A tyrosine on one of the target's strands lies between two stretches of the binder, touched by side chains from both. The target is the UPF0102 protein DLH72_00520 from an unclassified Candidatus Gracilibacteria bacterium, possibly just one domain of it, and the binder is a 75-residue minibinder. All structures and effects described here come from computer predictions, and none has been confirmed by experiment.

Target sequence: MQKTTKQKGDKGELIAIKYLKSKGYDILDTNFKFGRFGEVDIIAEKEEFIYFFEVKYRENKKFGEPEESITKNKLQKFRQTIEFYVLKNNLDFEKIKFEVITILKEEKSYKLKHYKNLEI

Starting binder: MKKLTLDELVEALQKKYGLNFNYYEEETIDENGNVISKQKPSVRFKGNVYPFEDEDEAKDFLEELYEELLEEEAQ

Predicted complex (target, then binder):
């Protein structure tokens, strides 16, 4: 049975959610979309901060490439979606964080990397 | 030849070129559910995120990057 892009994305998100819960995060939303502007994979809360996560799941490693590359256009879409969520829920713009979780599936293990406090 | 510390190098690159230096959490979860957690350095520069195994590796990368950027400005 072949895995689709959606099936791989769902698996990565489940692993990330389990990790975040184990670190004391409360999951507020998943796959939050703002029309055609963009999407945020996971929104969570911990200690007065709201965290917006991008999750990447890979089953192989590509040589010669950076671990994560966020283009200018993708960053703008993230910012627009985050701003909408913050305004819609009357949140404090000074108490939000953008972070990335990458998950590499290895034959008998997972390697998860959590990059904190990325500027947008 | 005067050698910068990691902190001095990060400060210079952050101020002049907008480089971000931070630490990421790495967890390896084996087939039995055993978890190994480590903190390792990373750099974000021009939209790319680069992980490193330790501070020595990160410092080597930043030294080379800084020299290259200074040479480009001198032209």
């Amino acid at each position: 049975m072949q895995k689709t892009t959606k099936q791989k994305g769902d698996k990565g998100e489940l692993i990330a959610i389990k990790y975040l819960k184990s670190k004391g995060y409360d999951i507020l939303d998943t796959n939050f979309k703002f029309g055609r502007f963009g999407e945020v994979d996971i929104i969570a809360e911990k200690e007065e901060f709201i965290y917006f996560f991008e999750v990447k799941y890979r089953e192989n490693k590509k040589f010669g490439e950076p671990e994560e590359s966020i283009t200018k256009n993708k960053l703008q879409k993230f910012r627009q979606t985050i701003e909408f969520y913050v305004l819609k829920n009357n949140l404090d713009f000074e108490k939000i964080k953008f972070e990335v979780i990458t998950i590499l599936k290895e034959e008998k293990s997972y390697k998860l990397k959590h990059y904190k406090n990325l500027e947008i | 030849m005067k050698k910068l510390t990691l902190d001095e190098l990060v400060e210079a690159l952050q101020k002049k070129y907008g480089l971000n230096f931070n630490y990421y959490e790495e967890e390896t979860i084996d087939e039995n559910g055993n978890v190994i957690s480590k903190q390792k350095p990373s750099v974000r520069f021009k939209g790319n995120v680069y992980p490193f195994e330790d501070e020595d590796e990160a410092k080597d990368f930043l030294e080379e990057l800084y020299e290259e950027l200074l040479e480009e400005e001198a032209q």

That tyrosine is the target's Tyr115. The binder's first strand pairs with the target backbone from Lys108 to His114, its third strand runs along target residues Pro66 to Ser69, and its second lies over Tyr115 and Leu118. Each design below is made from the best design so far and compared with it.

## Design 1: the loop before the third strand

The change is glycine 47 to methionine. Binder Gly47 makes a backbone hydrogen bond with target Ile70. Predicted affinity decreases sharply, and the variant has no reliable placement on the target. The loop may need a backbone shape that glycine adopts easily, or may lack room for a side chain.

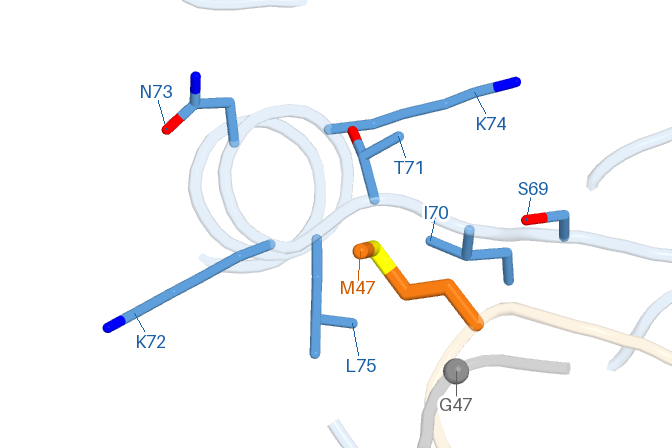
Glycine 47 to methionine, overlaid on the earlier pose near target Ser69 to Leu75, with the old side chain gray, the new one orange and target residues blue. These views use one predicted model apiece and draw its polar contacts as dashes; the text goes by what most predictions agree on, which may be fewer bonds.

## Design 2: over the tyrosine

Next is serine 42 to isoleucine, on the second strand, where the serine rests against target Tyr115. The calculation strongly disfavors it and again cannot place the binder with confidence. A bulky, branched side chain probably crowds the ring. The starting design stays.

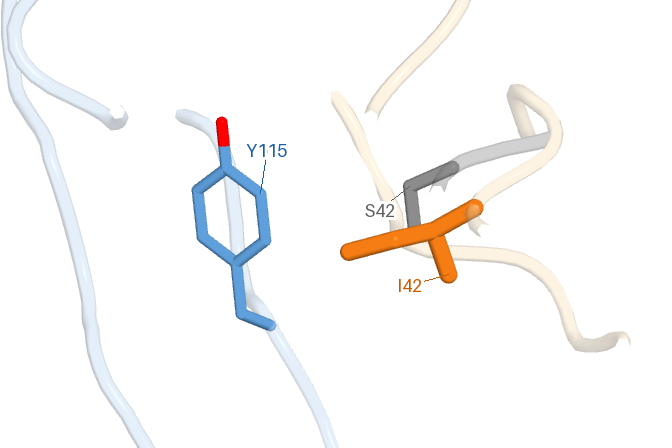
Serine 42 to isoleucine, beside target Tyr115.

## Design 3: along the first strand

This design changes isoleucine 29 to aspartate. Binder Ile29 pairs through its backbone with target Tyr110. Predicted affinity is essentially unchanged, and the change is not kept. The aspartate has no lasting contact, binder Glu31 leaves target Lys108, and binder Glu25 loses its salt bridge to target Lys116, while binder Thr28 gains contact with target Lys111. This end of the strand seems able to loosen at little cost.

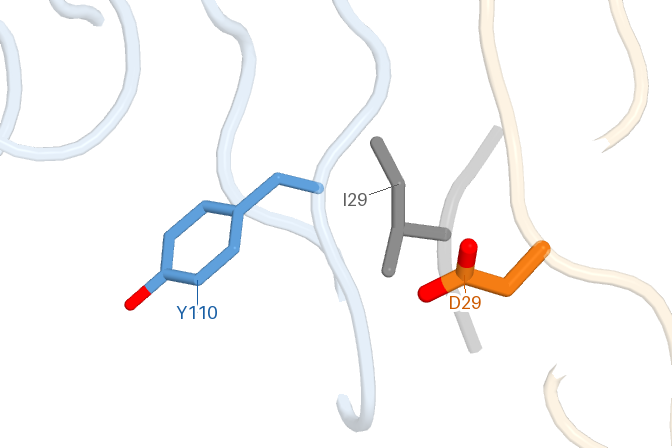
Isoleucine 29 to aspartate, beside target Tyr110.

## Design 4: facing the target's tail

The change is arginine 44 to phenylalanine, on the second strand. The arginine lies against target Leu118 and hydrogen bonds to the backbone of Glu119. This design is a better predicted binder and becomes the best so far. The ring gives up the hydrogen bond but touches both Leu118 and Ile120, and these greasy side chains likely suit it better than they suit a charged group.

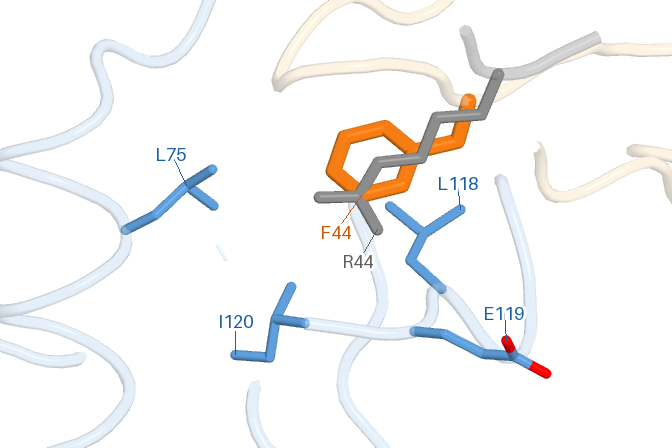
Arginine 44 to phenylalanine, with target Leu75, Leu118, Glu119 and Ile120.

## Design 5: between two lysines

Here glutamate 26 changes to leucine. The glutamate, on the first strand, lies against target Lys111 and Lys113. The change is expected to reduce affinity and is dropped. Leucine reaches only Lys113, and the binder shifts. Some new contacts form, but binder Ser42 leaves target Tyr115, and binder Asn22 and Glu31 lose hydrogen bonds. A negative charge between the lysines may help hold the strand in position, even without a salt bridge.

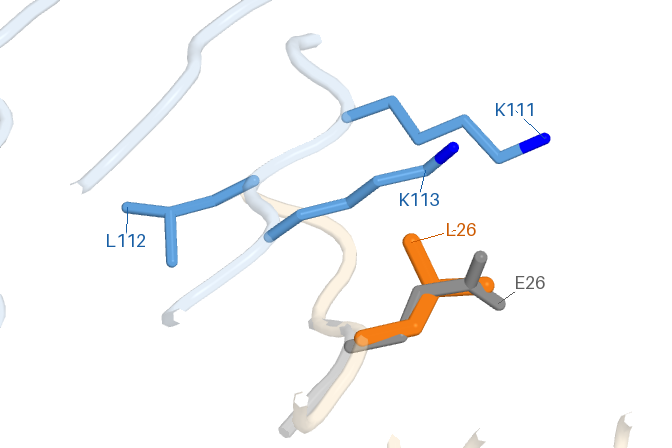
Glutamate 26 to leucine, with target Lys111, Leu112 and Lys113.

## Design 6: on the third strand

The change is valine 49 to isoleucine. The valine pairs with the backbone of target Glu67 and Glu68, and touches Glu68 and Tyr115. The calculation shows no preference, so valine stays. Isoleucine keeps those contacts and also presses against target Glu67 and Val100, so the extra carbon appears to fit without adding much.

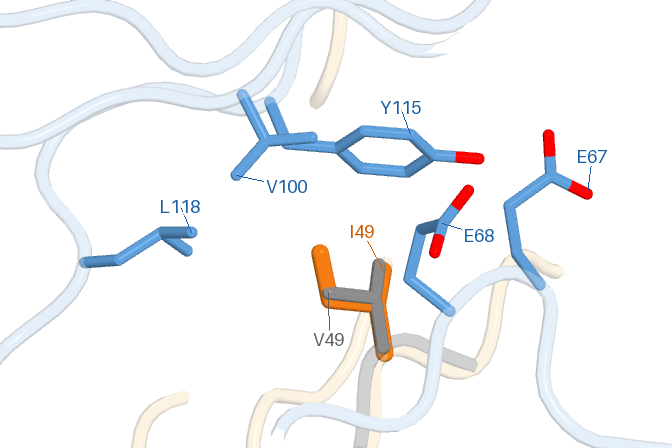
Valine 49 to isoleucine, with target Glu67, Glu68, Val100, Tyr115 and Leu118.

## Design 7: positions 25 and 51

Two changes come together: glutamate 25 to serine and proline 51 to threonine. Binder Glu25 pairs with the backbone of target His114 and forms a salt bridge with Lys116, while binder Pro51 sits against target Glu67 and Tyr115. The pair is expected to hurt binding, and neither is kept. Serine retains the pairing and hydrogen bonds to Lys116; threonine still touches Tyr115 but meets Glu67 through a backbone hydrogen bond. The smaller side chain at 25, the loss of proline's rigidity, or both could be responsible.

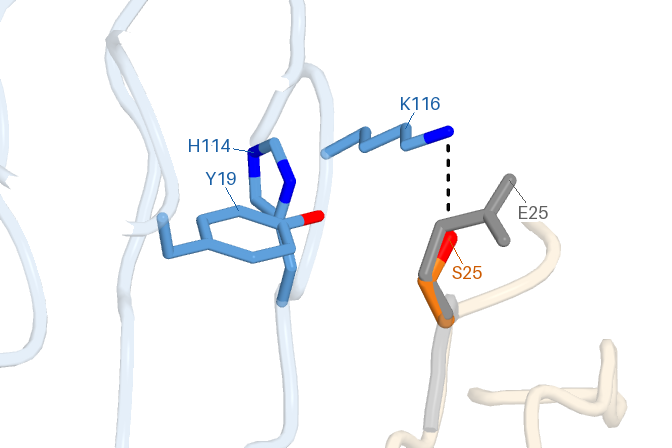
Glutamate 25 to serine, with target Tyr19, His114 and Lys116.

## Design 8: a ring at position 49

This design changes valine 49 to tyrosine, replacing the side chain that touches target Glu68 and Tyr115. It is a far poorer predicted binder and is set aside. The ring keeps the backbone pairing and reaches target Ile70, Val100 and Leu118, but contact with Tyr115 goes, as does the hydrogen bond from binder Asn48 to target Ser69. Tyrosine is probably too large to sit here without disturbing its neighbors.

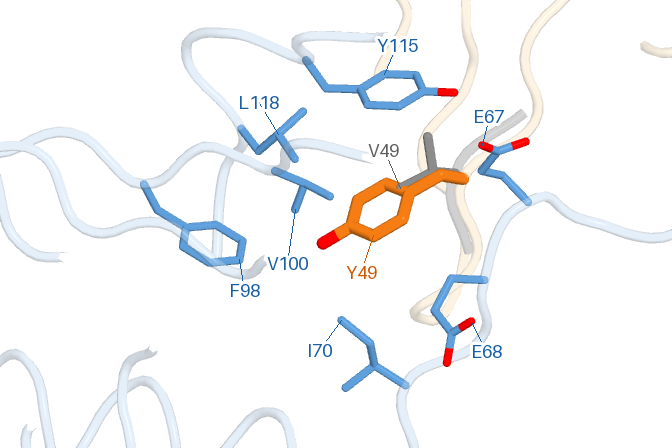
Valine 49 to tyrosine, among target Glu67, Glu68, Ile70, Phe98, Val100, Tyr115 and Leu118.

## Design 9: positions 25 and 49

The changes are glutamate 25 to isoleucine and valine 49 to isoleucine. The glutamate engages target His114 and Lys116, and the valine engages Glu67, Glu68 and Tyr115. Predicted affinity increases, and both changes carry forward. Binder Ile25 keeps the His114 pairing and lies against Lys116, while Ile49 again reaches target Val100.

Since Ile49 alone made no difference, the gain may come from Ile25 or from the combination. Isoleucine favors strands and can cover the hydrocarbon stem of a lysine. The salt bridge thus looks dispensable, so its loss alone is unlikely to explain design 7.

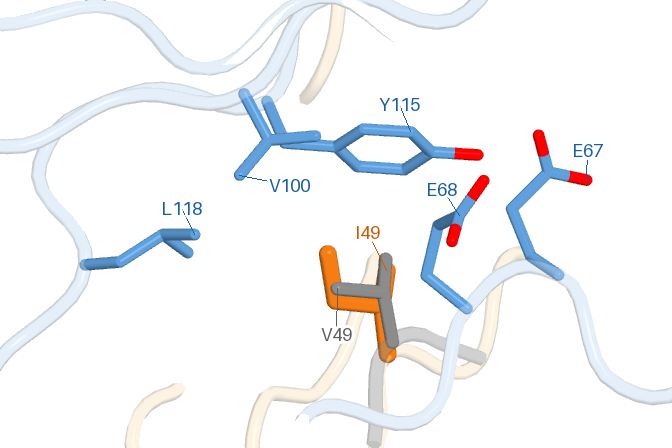
Valine 49 to isoleucine, with target Glu67, Glu68, Val100, Tyr115 and Leu118.

## Design 10: loop position 46

The change is lysine 46 to arginine, at a loop residue with no persistent target contact. Predicted affinity holds level, and lysine stays. Arginine keeps the same charge and is equally uninvolved with the target.

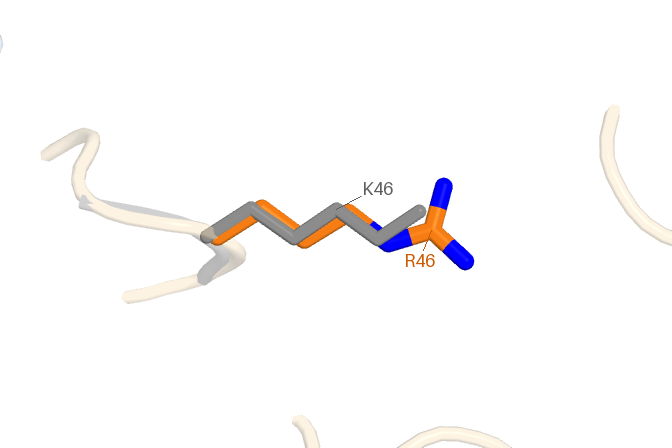
Lysine 46 to arginine, with no target residue near enough to show.

## Design 11: the first helix

Now glutamine 14 changes to arginine. The glutamine makes no stable contact with the target. The change is expected neither to help nor to hurt, and is not adopted. In this model the arginine finds no partner either.

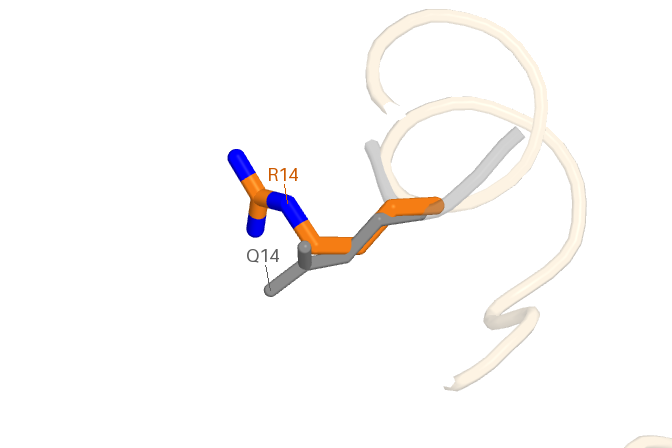
Glutamine 14 to arginine, with no target residue close by.

## Design 12: the start of the first strand

The change is asparagine 20 to glutamine. In the best design so far, the asparagine touches target Glu119 and hydrogen bonds to its backbone. The calculation favors this change, and it is kept. Glutamine preserves those contacts and adds a hydrogen bond to the backbone of target Asn117. Its extra length probably lets the same amide group reach both residues.

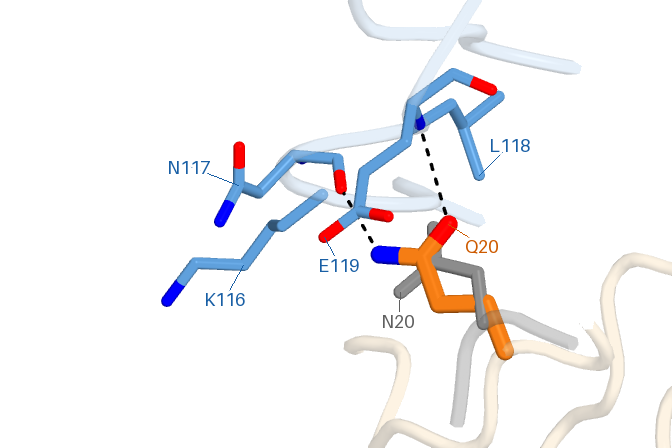
Asparagine 20 to glutamine, with target Lys116, Asn117, Leu118 and Glu119.

## Design 13: strand position 28

This design changes threonine 28 to valine. The threonine only grazes target Ser109, Tyr110 and Lys111. The result is a comparable predicted binder, so threonine remains. Valine settles against Lys111, but the two side chains are so similar in shape that little seems to be gained.

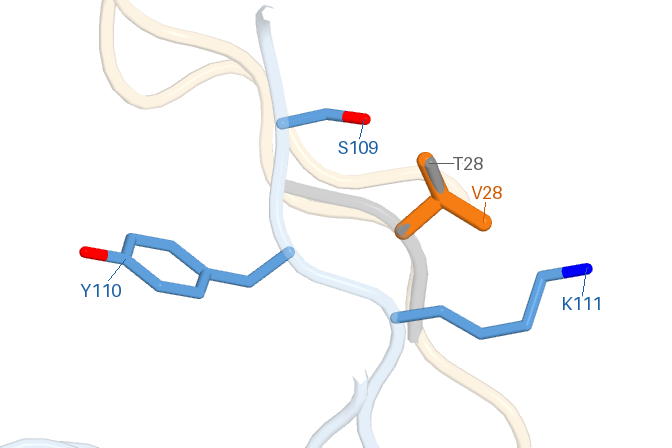
Threonine 28 to valine, with target Ser109, Tyr110 and Lys111.

## Design 14: positions 45 and 70

The changes are phenylalanine 45 to histidine, on the binder's second strand, and leucine 70 to glutamate, on its second helix. Neither original residue holds a contact with the target. Predicted affinity barely moves, and neither change is kept. The replacements also stay off the interface.

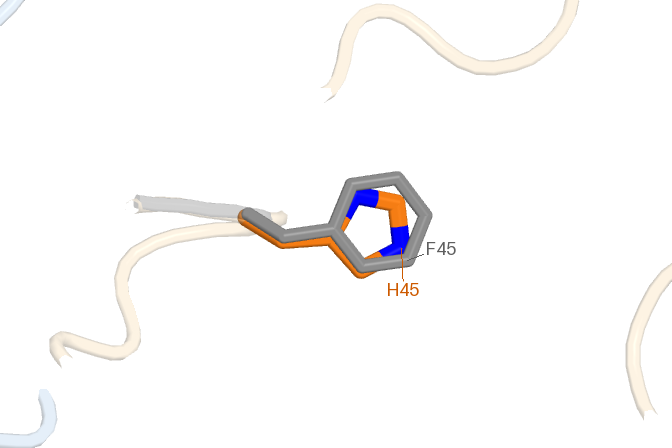
Phenylalanine 45 to histidine, with no target residue in range.

## Design 15: position 14 revisited

Glutamine 14 to arginine is tried again, now with Gln20 in the binder. Gln14 still has no regular target partner. The calculation is again indifferent, and glutamine stays. This time the arginine forms a salt bridge with target Glu119, but such a pair, if exposed to water, may contribute little.

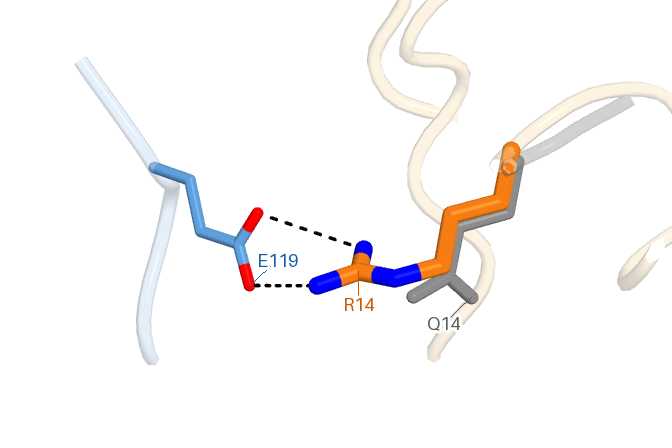
Glutamine 14 to arginine, with target Glu119.

## Design 16: the second helix

The change is tyrosine 66 to phenylalanine, at a binder position without sustained target contact. No real effect on affinity is predicted, and tyrosine is retained. Phenylalanine does not engage the target either, which likely explains why the hydroxyl is not missed.

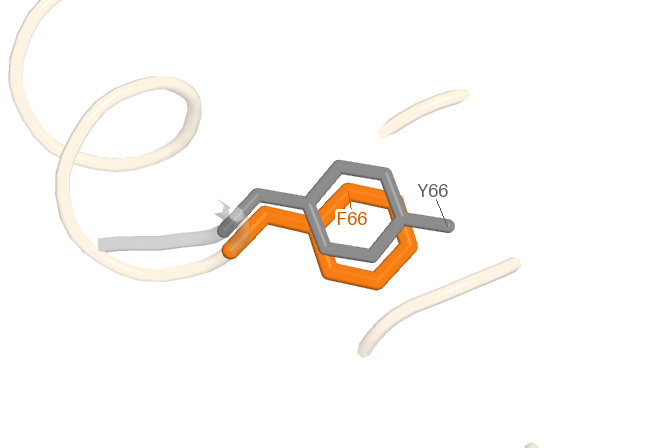
Tyrosine 66 to phenylalanine, with no target residue nearby.

## What the predictions favor

The best design overall is design 12, which carries Gln20, Ile25, Phe44 and Ile49. It is a far better predicted binder than the start, with a confidently modelled interface.

Final binder: MKKLTLDELVEALQKKYGLQFNYYIEETIDENGNVISKQKPSVFFKGNIYPFEDEDEAKDFLEELYEELLEEEAQ

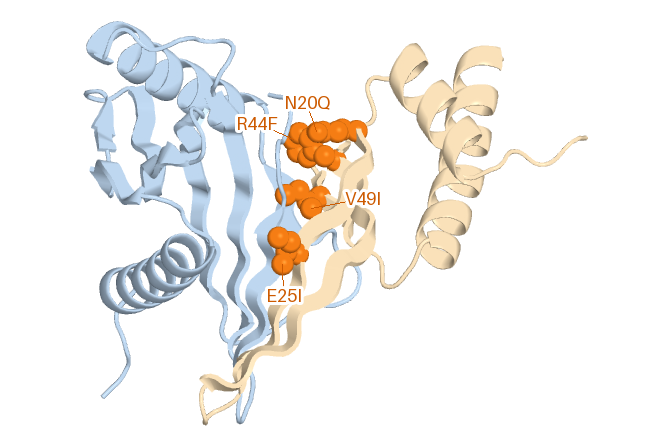
The final complex, with the target pale blue, the binder pale orange and the changed side chains as orange spheres.

The modelled interface rests on backbone pairing along two stretches of the target, around Leu112 and His114 and from Glu67 to Ile70. Between them, binder Tyr24, Ser42, Ile49 and Pro51 surround target Tyr115.

The predictions favor an aromatic ring at binder position 44 against target Leu118 and Ile120, and glutamine at 20 to reach the backbone of Asn117 and Glu119. They favor isoleucine at 25 beside target Lys116, at least together with Ile49, and glutamate at 26 between target Lys111 and Lys113.

They argue against bulk at tight spots: keep glycine at 47, a small residue at 42, and valine or isoleucine rather than tyrosine at 49. Serine at 25 combined with threonine at 51 is also disfavored. The changes tried away from the interface or at its fringes offer no predicted gain, even when they add a contact.